# Editing a minibinder against an FHA domain-containing protein

The target was an FHA domain-containing protein from Spirochaetales.

Target sequence: MGFKYCKEGHVMDPSWKQCPVCLAPLRGWLVQLKDNLPGTVYTIHEGKSFIGSGADCEIRILDGNLSRQHAYMTIADSICSIVDLGNGALIKVNNCETVKTTLIDGDVIQLGDLSFKIKLL

Starting binder: NNGGEDEEVSEEEIEELEKKVERYKEYKENPSEVSEEELEELEEEIKDLVRRMQRSRNAKVMRLITEFPLLLAQ

Structure prediction before any mutation:
């Protein structure tokens, strides 16, 4: 038993008093797209966020055939990037398979079977 | 203006956010009635407010910040 979760569902080390994801500035959203309609919204914060089905991911997505740690996203110095971790289907950004790229506002990202639009502050 | 508020979030700013989000919602529901430039400008104005207000514990602000990304993705 190595995890606990904050009020917003972000994974925490049991020794922490506050969720570092919630303490980091909000930088945008990852909005799931379902049949051209917005679906689940995930917040994106300053710093590094793992994306996947695993319980230890800051952005935990349980449907869509994501690997446990599928990718990570980093926001630093107003630059947002995403990196595929090689554990499942290669991510796509604007319909192009990629291992690593910078993301800009409005980009469309495919993770496993799911599509998302990134909206950046 | 040093006679202004020390508060980062005033009632006037909250009302401004609410009105802009409602107008953005109307534009997304009636896209033929707005130019892309007008929509982008309003969007950026709302983002500016969200950046300043993201730490607010005001219930209306928290609701509006949650609603806005759903509109953005339409």
């Amino acid at each position: 038993m190595g995890f606990k979760y904050c009020k917003e569902g972000h994974v925490m080390d049991p020794s922490w008093k506050q969720c570092p994801v919630c303490l980091a500035p909000l930088r945008g959203w990852l909005v799931q797209l379902k049949d051209n309609l917005p679906g689940t919204v995930y917040t994106i914060h300053e710093g590094k966020s793992f994306i996947g089905s695993g319980a230890d991911c800051e952005i935990r997505i349980l449907d869509g055939n994501l690997s446990r740690q599928h990718a990570y996203m980093t926001i630093a110095d107003s630059i947002c990037s995403i990196v595929d971790l090689g554990n499942g289907a290669l991510i796509k950004v604007n319909n192009c398979e990629t291992v690593k790229t910078t993301l800009i506002d409005g980009d469309v990202i495919q993770l496993g079977d799911l599509s998302f639009k990134i909206k950046l502050l | 203006n040093n006679g202004g508020e020390d508060e980062e979030v005033s009632e006037e700013e909250i009302e401004e956010l609410e009105k802009k989000v409602e107008r953005y919602k109307e534009y997304k529901e009636n896209p033929s009635e707005v130019s892309e430039e007008e929509l982008e400008e309003l969007e950026e104005e709302i983002k500016d407010l969200v950046r300043r207000m993201q730490r607010s514990r005001n219930a209306k602000v928290m609701r509006l910040i949650t609603e806005f990304p759903l509109l953005l993705a339409q």

The structures and binding effects were computed, not measured, and may be mistaken.

## Helix 2 and the flanking contacts

The first candidate carried K47W. In binder helix 2, Lys47 formed a salt bridge with target Asp105, hydrogen-bonded to the Leu120 backbone and lay against Leu121. Variant K47W showed a large predicted loss in affinity, so the starting design remained the running best. No reliable pose emerged, perhaps because a bulky indole could not replace lysine's slender chain and terminal amine.

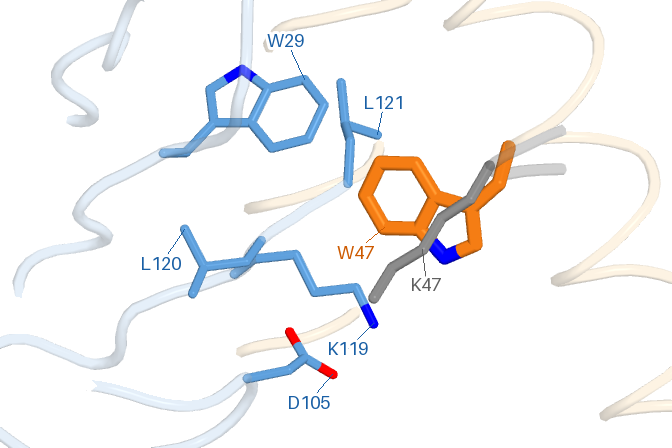
K47W, with the old side chain gray, the new one orange, and target Trp29, Asp105, Leu120 and Leu121 blue. The close-ups each come from a single predicted structure, whose polar contacts are dashed; the description keeps to bonds found in a majority of the models.

Next came E43L and R51L, where Glu43 paired with target Lys119 and Arg51 rested on target Leu121. When both were introduced, predicted binding was greatly weakened. The binder could not be placed with confidence, leaving the cause unclear.

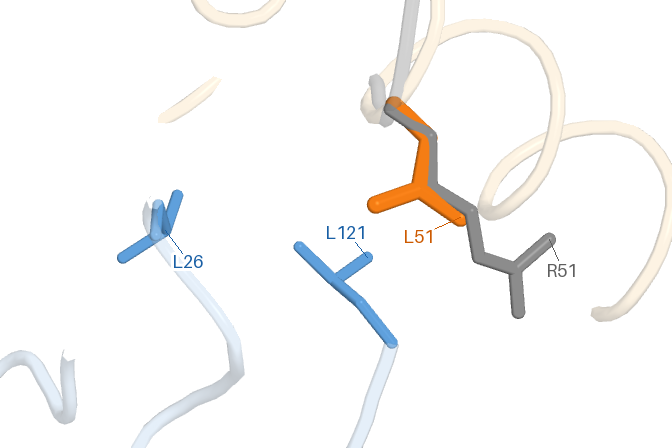
R51L, laid onto the earlier design's pose, with target Leu26 and Leu121.

R51I changed the same arginine, alongside L70I in helix 3, where Leu70 had no steady target contact. This variant was predicted to bind more avidly, and became the running best. Ile70 met target Pro38 and Val41, and the binder's Ala73 backbone hydrogen-bonded to target Lys117. Ile51 only grazed target Leu121, binder Val50 left it, and the salt bridges from binder Glu43 and Lys47 disappeared. Better seating of helix 3 may have outweighed those losses, though neither edit was tested alone.

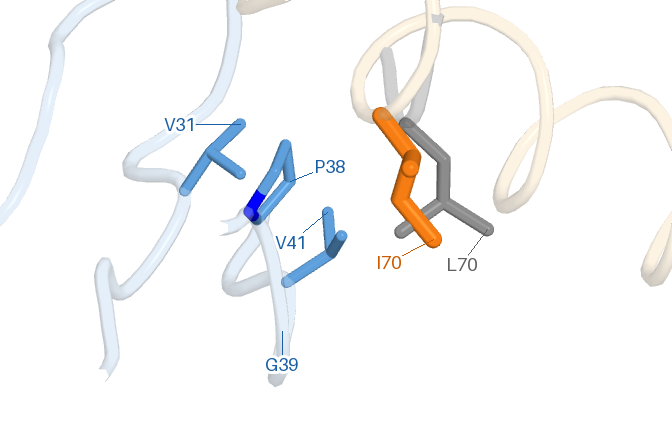
L70I with target Val31, Pro38, Gly39 and Val41.

## Around the loop facing target Lys7

R57S replaced a binder loop arginine lying near the like-charged target Lys7. There was reason to expect stronger binding, and the edit was carried forward. Ser57 made little contact with Lys7, so the gain probably came from removing an awkwardly placed, charged guanidinium group.

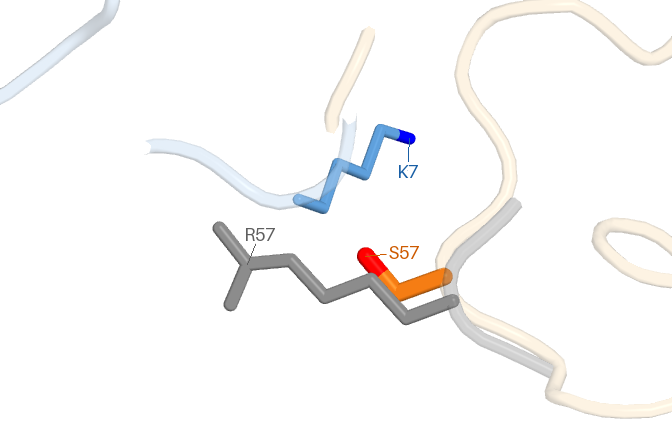
R57S with target Lys7.

Q54Y, R55F and F68W came together. Binder Gln54 touched target Leu26 and hydrogen-bonded to its backbone, Arg55 bonded to target Lys7 and the Cys22 and Leu23 backbones, and Phe68 lay against target Trp29. The variant showed a large computed loss in affinity and had no dependable pose. Aromatic rings may have disrupted the loop's hydrogen bonds, but F68W could also have contributed.

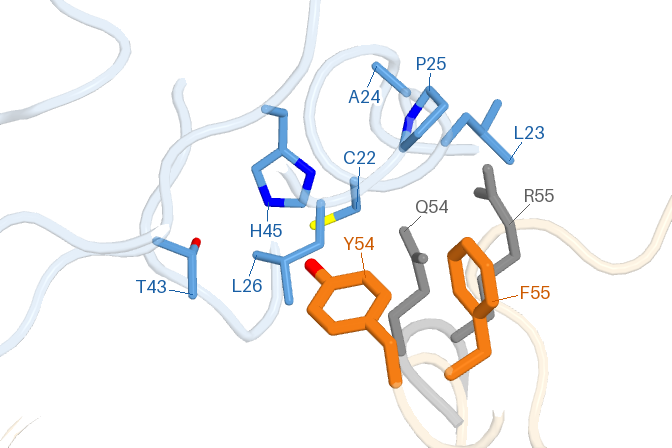
Q54Y and R55F with target Cys22, Leu23, Pro25 and Leu26.

N30H and E33N altered binder residues without steady target contacts, while S57K replaced the serine grazing target Lys7. With these introduced, predicted binding was essentially unchanged, and the running best stayed. His30 and Asn33 gained no contacts, and Lys57 brushed target Glu8. Positive charge at 57 thus seemed tolerable, suggesting that arginine's shape or placement had mattered.

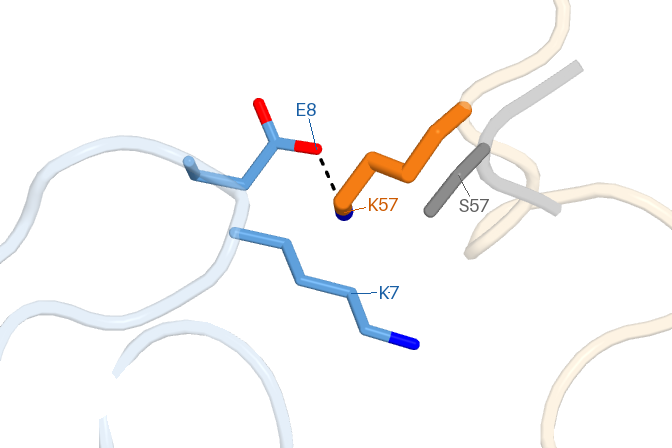
S57K with target Lys7 and Glu8.

V50I and S56D changed a valine resting on target Trp29 and a serine whose backbone bonded to target Lys7. The variant was predicted to bind less avidly than the running best. Both contacts survived, and binder Ile65 added a backbone hydrogen bond to target Trp29, so the contacts did not explain the decline.

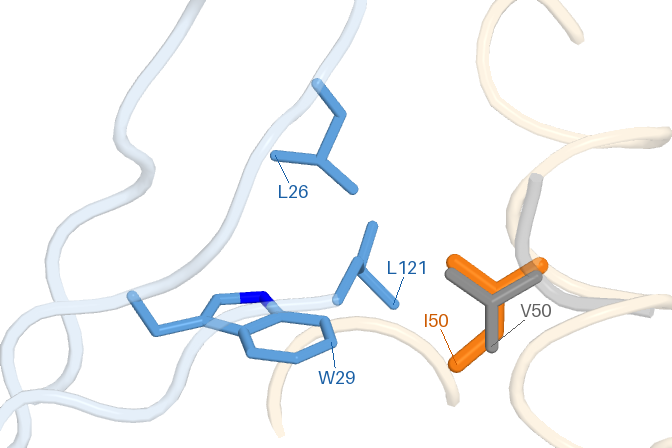
V50I with target Leu26, Trp29 and Leu121.

R55K and S56W edited neighbors whose backbones bonded to target Lys7, with Arg55 also holding target Cys22 and Leu23. There was reason to expect much weaker binding. No convincing pose was found. Lysine may not have reproduced arginine's spread of hydrogen bonds, or tryptophan may have crowded the loop.

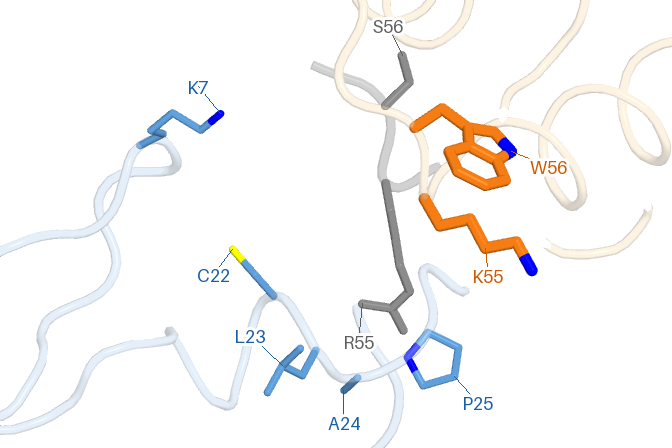
R55K and S56W with target Lys7, Cys22 and Leu23.

## The binder helices and the target's strands

S56A, I70H and A73M followed. Binder Ser56 bonded to target Lys7, Ile70 touched target Pro38 and Val41, and Ala73 sat against target Val31 while bonding to Lys117. The variant showed a steep predicted drop in affinity, with no settled pose. Methionine may have been too long for alanine's site, or histidine too polar for isoleucine's.

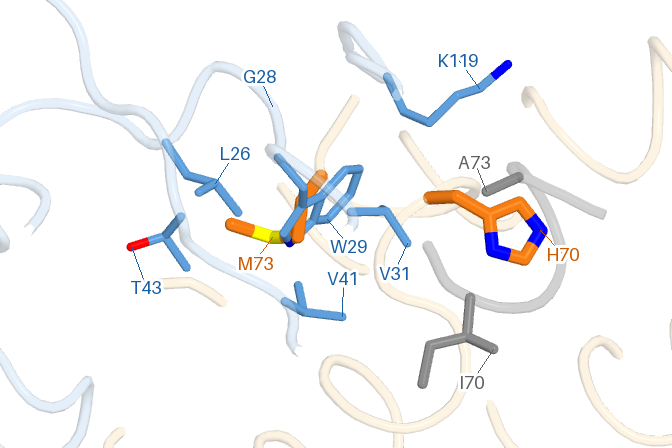
A73M and I70H, laid onto the earlier design's pose, with target Trp29, Val31 and Val41.

Another candidate combined E5Q, K47V and T66L. Glu5 had no steady contact, Lys47 still held target Leu120 and Leu121, and Thr66 touched target Val41. When these entered the running best, modelled binding was greatly weakened. Val47 and Leu66 kept the nonpolar contacts, but the hydrogen bond to the Leu120 backbone vanished, a plausible cause since valine's side chain has no donor.

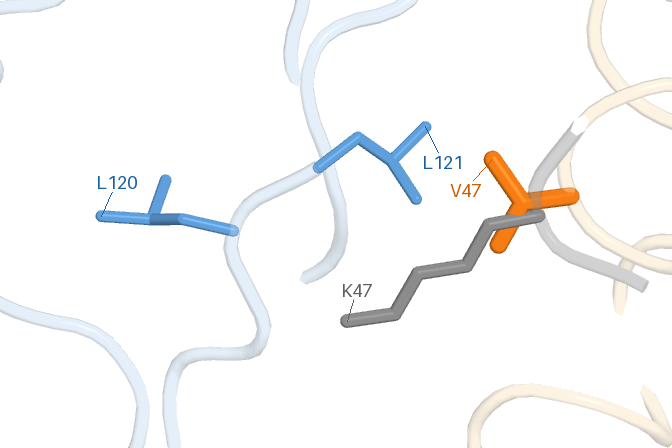
K47V with target Leu120 and Leu121.

L17F changed a helix 1 leucine with no steady target contact. The variant was expected to bind less avidly. Phe17 also stayed off the target, yet binder Thr66 left target Val41, while helix 2 regained contacts with target Asp105 and Leu121. The larger ring may have shifted the binder's helices against one another.

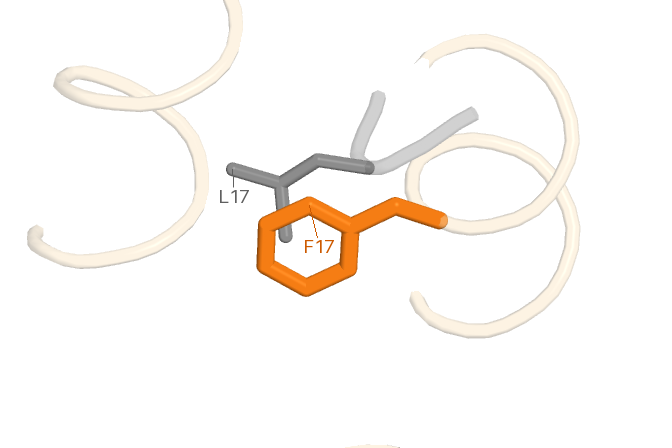
L17F, with no target residue near enough to draw.

K47E, S56G and L72Y replaced the lysine bonded to target Leu120, the serine bonded to target Lys7 and a leucine lying on target Lys119. There was reason to expect far weaker binding. The pose shifted: Glu47 formed a salt bridge with target Lys119, and Tyr72 hydrogen-bonded to target Asp105 and Gly106. These additions apparently could not repay the lost bonds from binder positions 47, 55, 56 and 73.

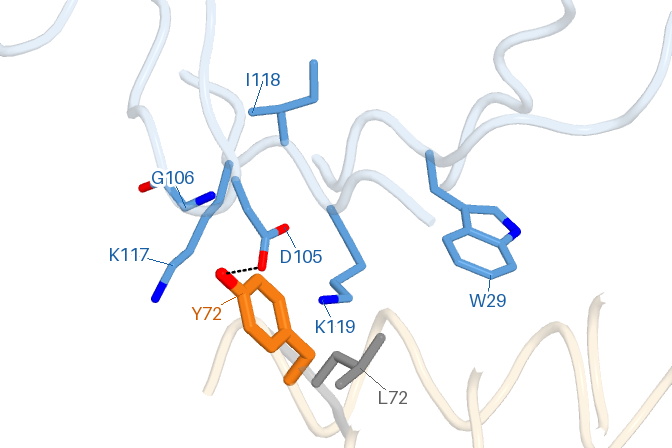
L72Y with target Asp105, Gly106, Lys117 and Lys119.

L72Y was also tried with E5R and A73L. Binder Glu5 lacked steady contacts, Leu72 touched target Lys119, and Ala73 met target Val31 and Lys117. This variant showed a large predicted loss in affinity and could not be reliably positioned. Enlarging adjacent side chains may have pushed helix 3 off the target's strands.

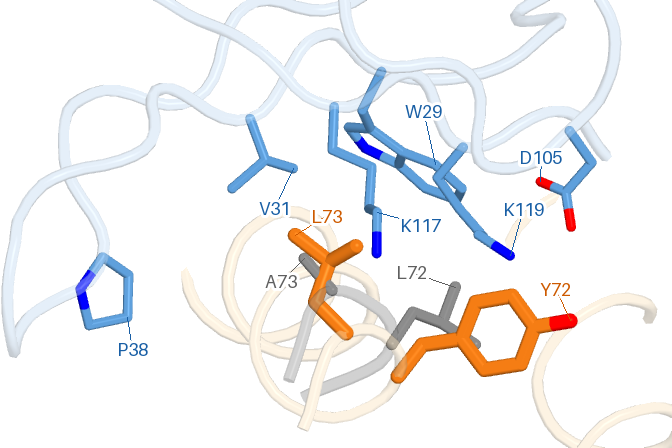
A73L and L72Y with target Trp29, Val31, Lys117 and Lys119.

S57L, P69K and L72I changed the serine near target Lys7, a proline against target Trp29 and Val41, and the leucine on target Lys119. Once they were introduced, predicted binding fell sharply. No trustworthy pose remained, though a long, charged lysine plausibly suited that nonpolar patch poorly.

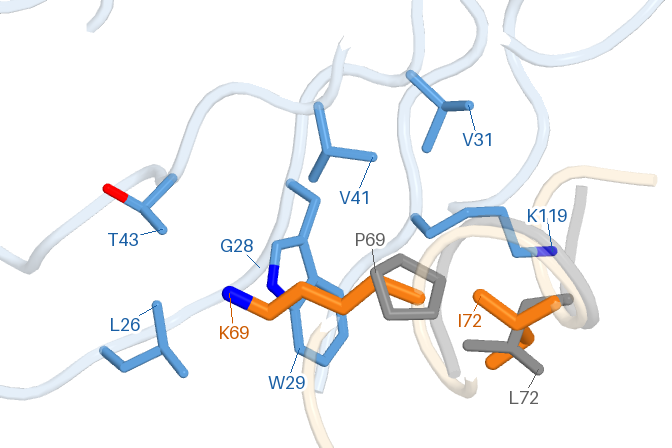
P69K and L72I, laid onto the earlier design's pose, with target Trp29, Val41 and Lys119.

P69G and L72F revisited the same proline and leucine. The variant was predicted to bind far less avidly. Phe72 touched target Trp29 and Lys119, and binder Ile65 and Ala73 gained contacts, but Gly69 only skimmed target Trp29 and Val31. Glycine may have left a gap or loosened the helix, although phenylalanine's role was not isolated.

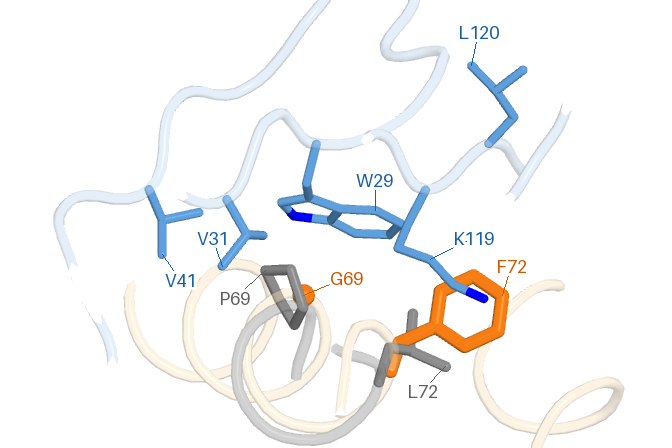
L72F and P69G with target Trp29, Val31, Val41 and Lys119.

## The target's backbone sites and Trp29 patch

E5N, at a position without steady contacts, accompanied R55L, which replaced the arginine bonded to target Lys7, Cys22 and Leu23. There was reason to expect weaker binding. Leu55 merely brushed target Lys7 and Cys22, while Asn5 gained nothing, making the lost hydrogen bonds the likely cause.

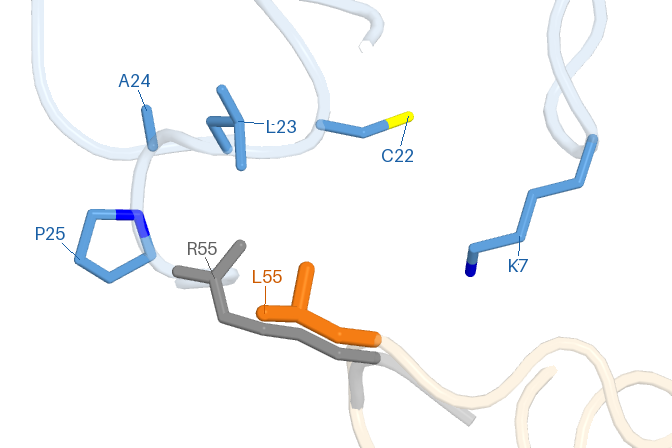
R55L with target Lys7, Cys22 and Leu23.

K47Y and F68M replaced the lysine at target Leu120 and Leu121 and the phenylalanine on target Trp29. The variant showed a large computed loss in affinity, without a credible pose. Losing either lysine's amine or the contact between aromatic rings could have been responsible.

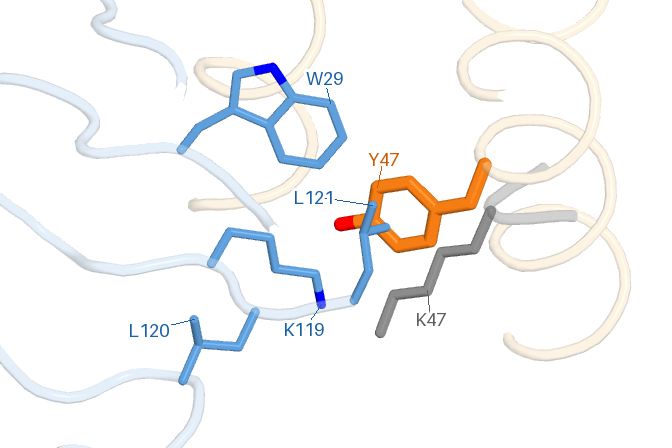
K47Y with target Trp29, Lys119, Leu120 and Leu121.

G4H, T66E and P69A changed a glycine without steady contacts, the threonine on target Val41 and the proline on target Trp29 and Val41. When they were introduced, predicted binding improved, and all were kept. His4 stayed unengaged, Glu66 retained target Val41 and Ala69 retained target Trp29. Binder Ile65 and Leu72 also reached Trp29, while Ile70 left target Pro38. Alanine is compact and favors helices, so it may have let helix 3 settle around the indole, but no edit could be credited alone.

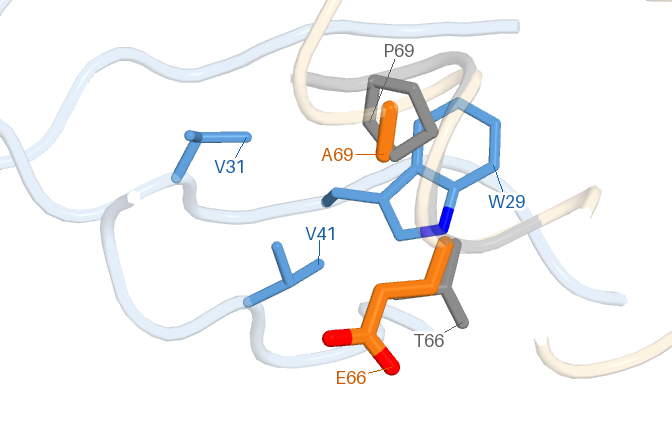
P69A and T66E with target Trp29, Val31 and Val41.

## The whole interface

The best design carried G4H, R51I, R57S, T66E, P69A and L70I. It was predicted to bind far better than the start, with a confidently modelled interface.

Final binder: NNGHEDEEVSEEEIEELEKKVERYKEYKENPSEVSEEELEELEEEIKDLVIRMQRSSNAKVMRLIEEFAILLAQ

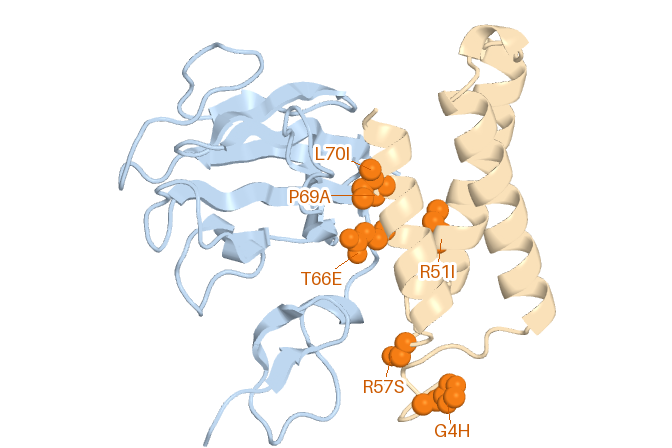
The final complex, with the target pale blue, the binder pale orange and side chains differing from the start as orange spheres.

The predictions favored a nonpolar surface around target Trp29, built from binder Val50, Ile65, Phe68, Ala69 and Leu72, with Glu66 and Ile70 against target Val41. They favored small side chains at binder positions 69 and 73, where Ala73 fitted against target Val31 and bonded through its backbone to target Lys117. They also favored long hydrogen-bond donors at binder Lys47, Gln54 and Arg55, reaching the target backbone at Leu120, Leu26 and Leu23 respectively, and serine over arginine at 57.

Most edits came in groups, so the warnings were tentative. The predictions disfavored candidates that replaced those donors or binder Ser56 or Phe68, enlarged Ala73, put aromatic rings at 72, or placed glycine or lysine at 69. Extra salt bridges did not ensure better predicted binding, which tended to go with keeping the hydrogen bonds to the target's backbone and a close fit around its Trp29.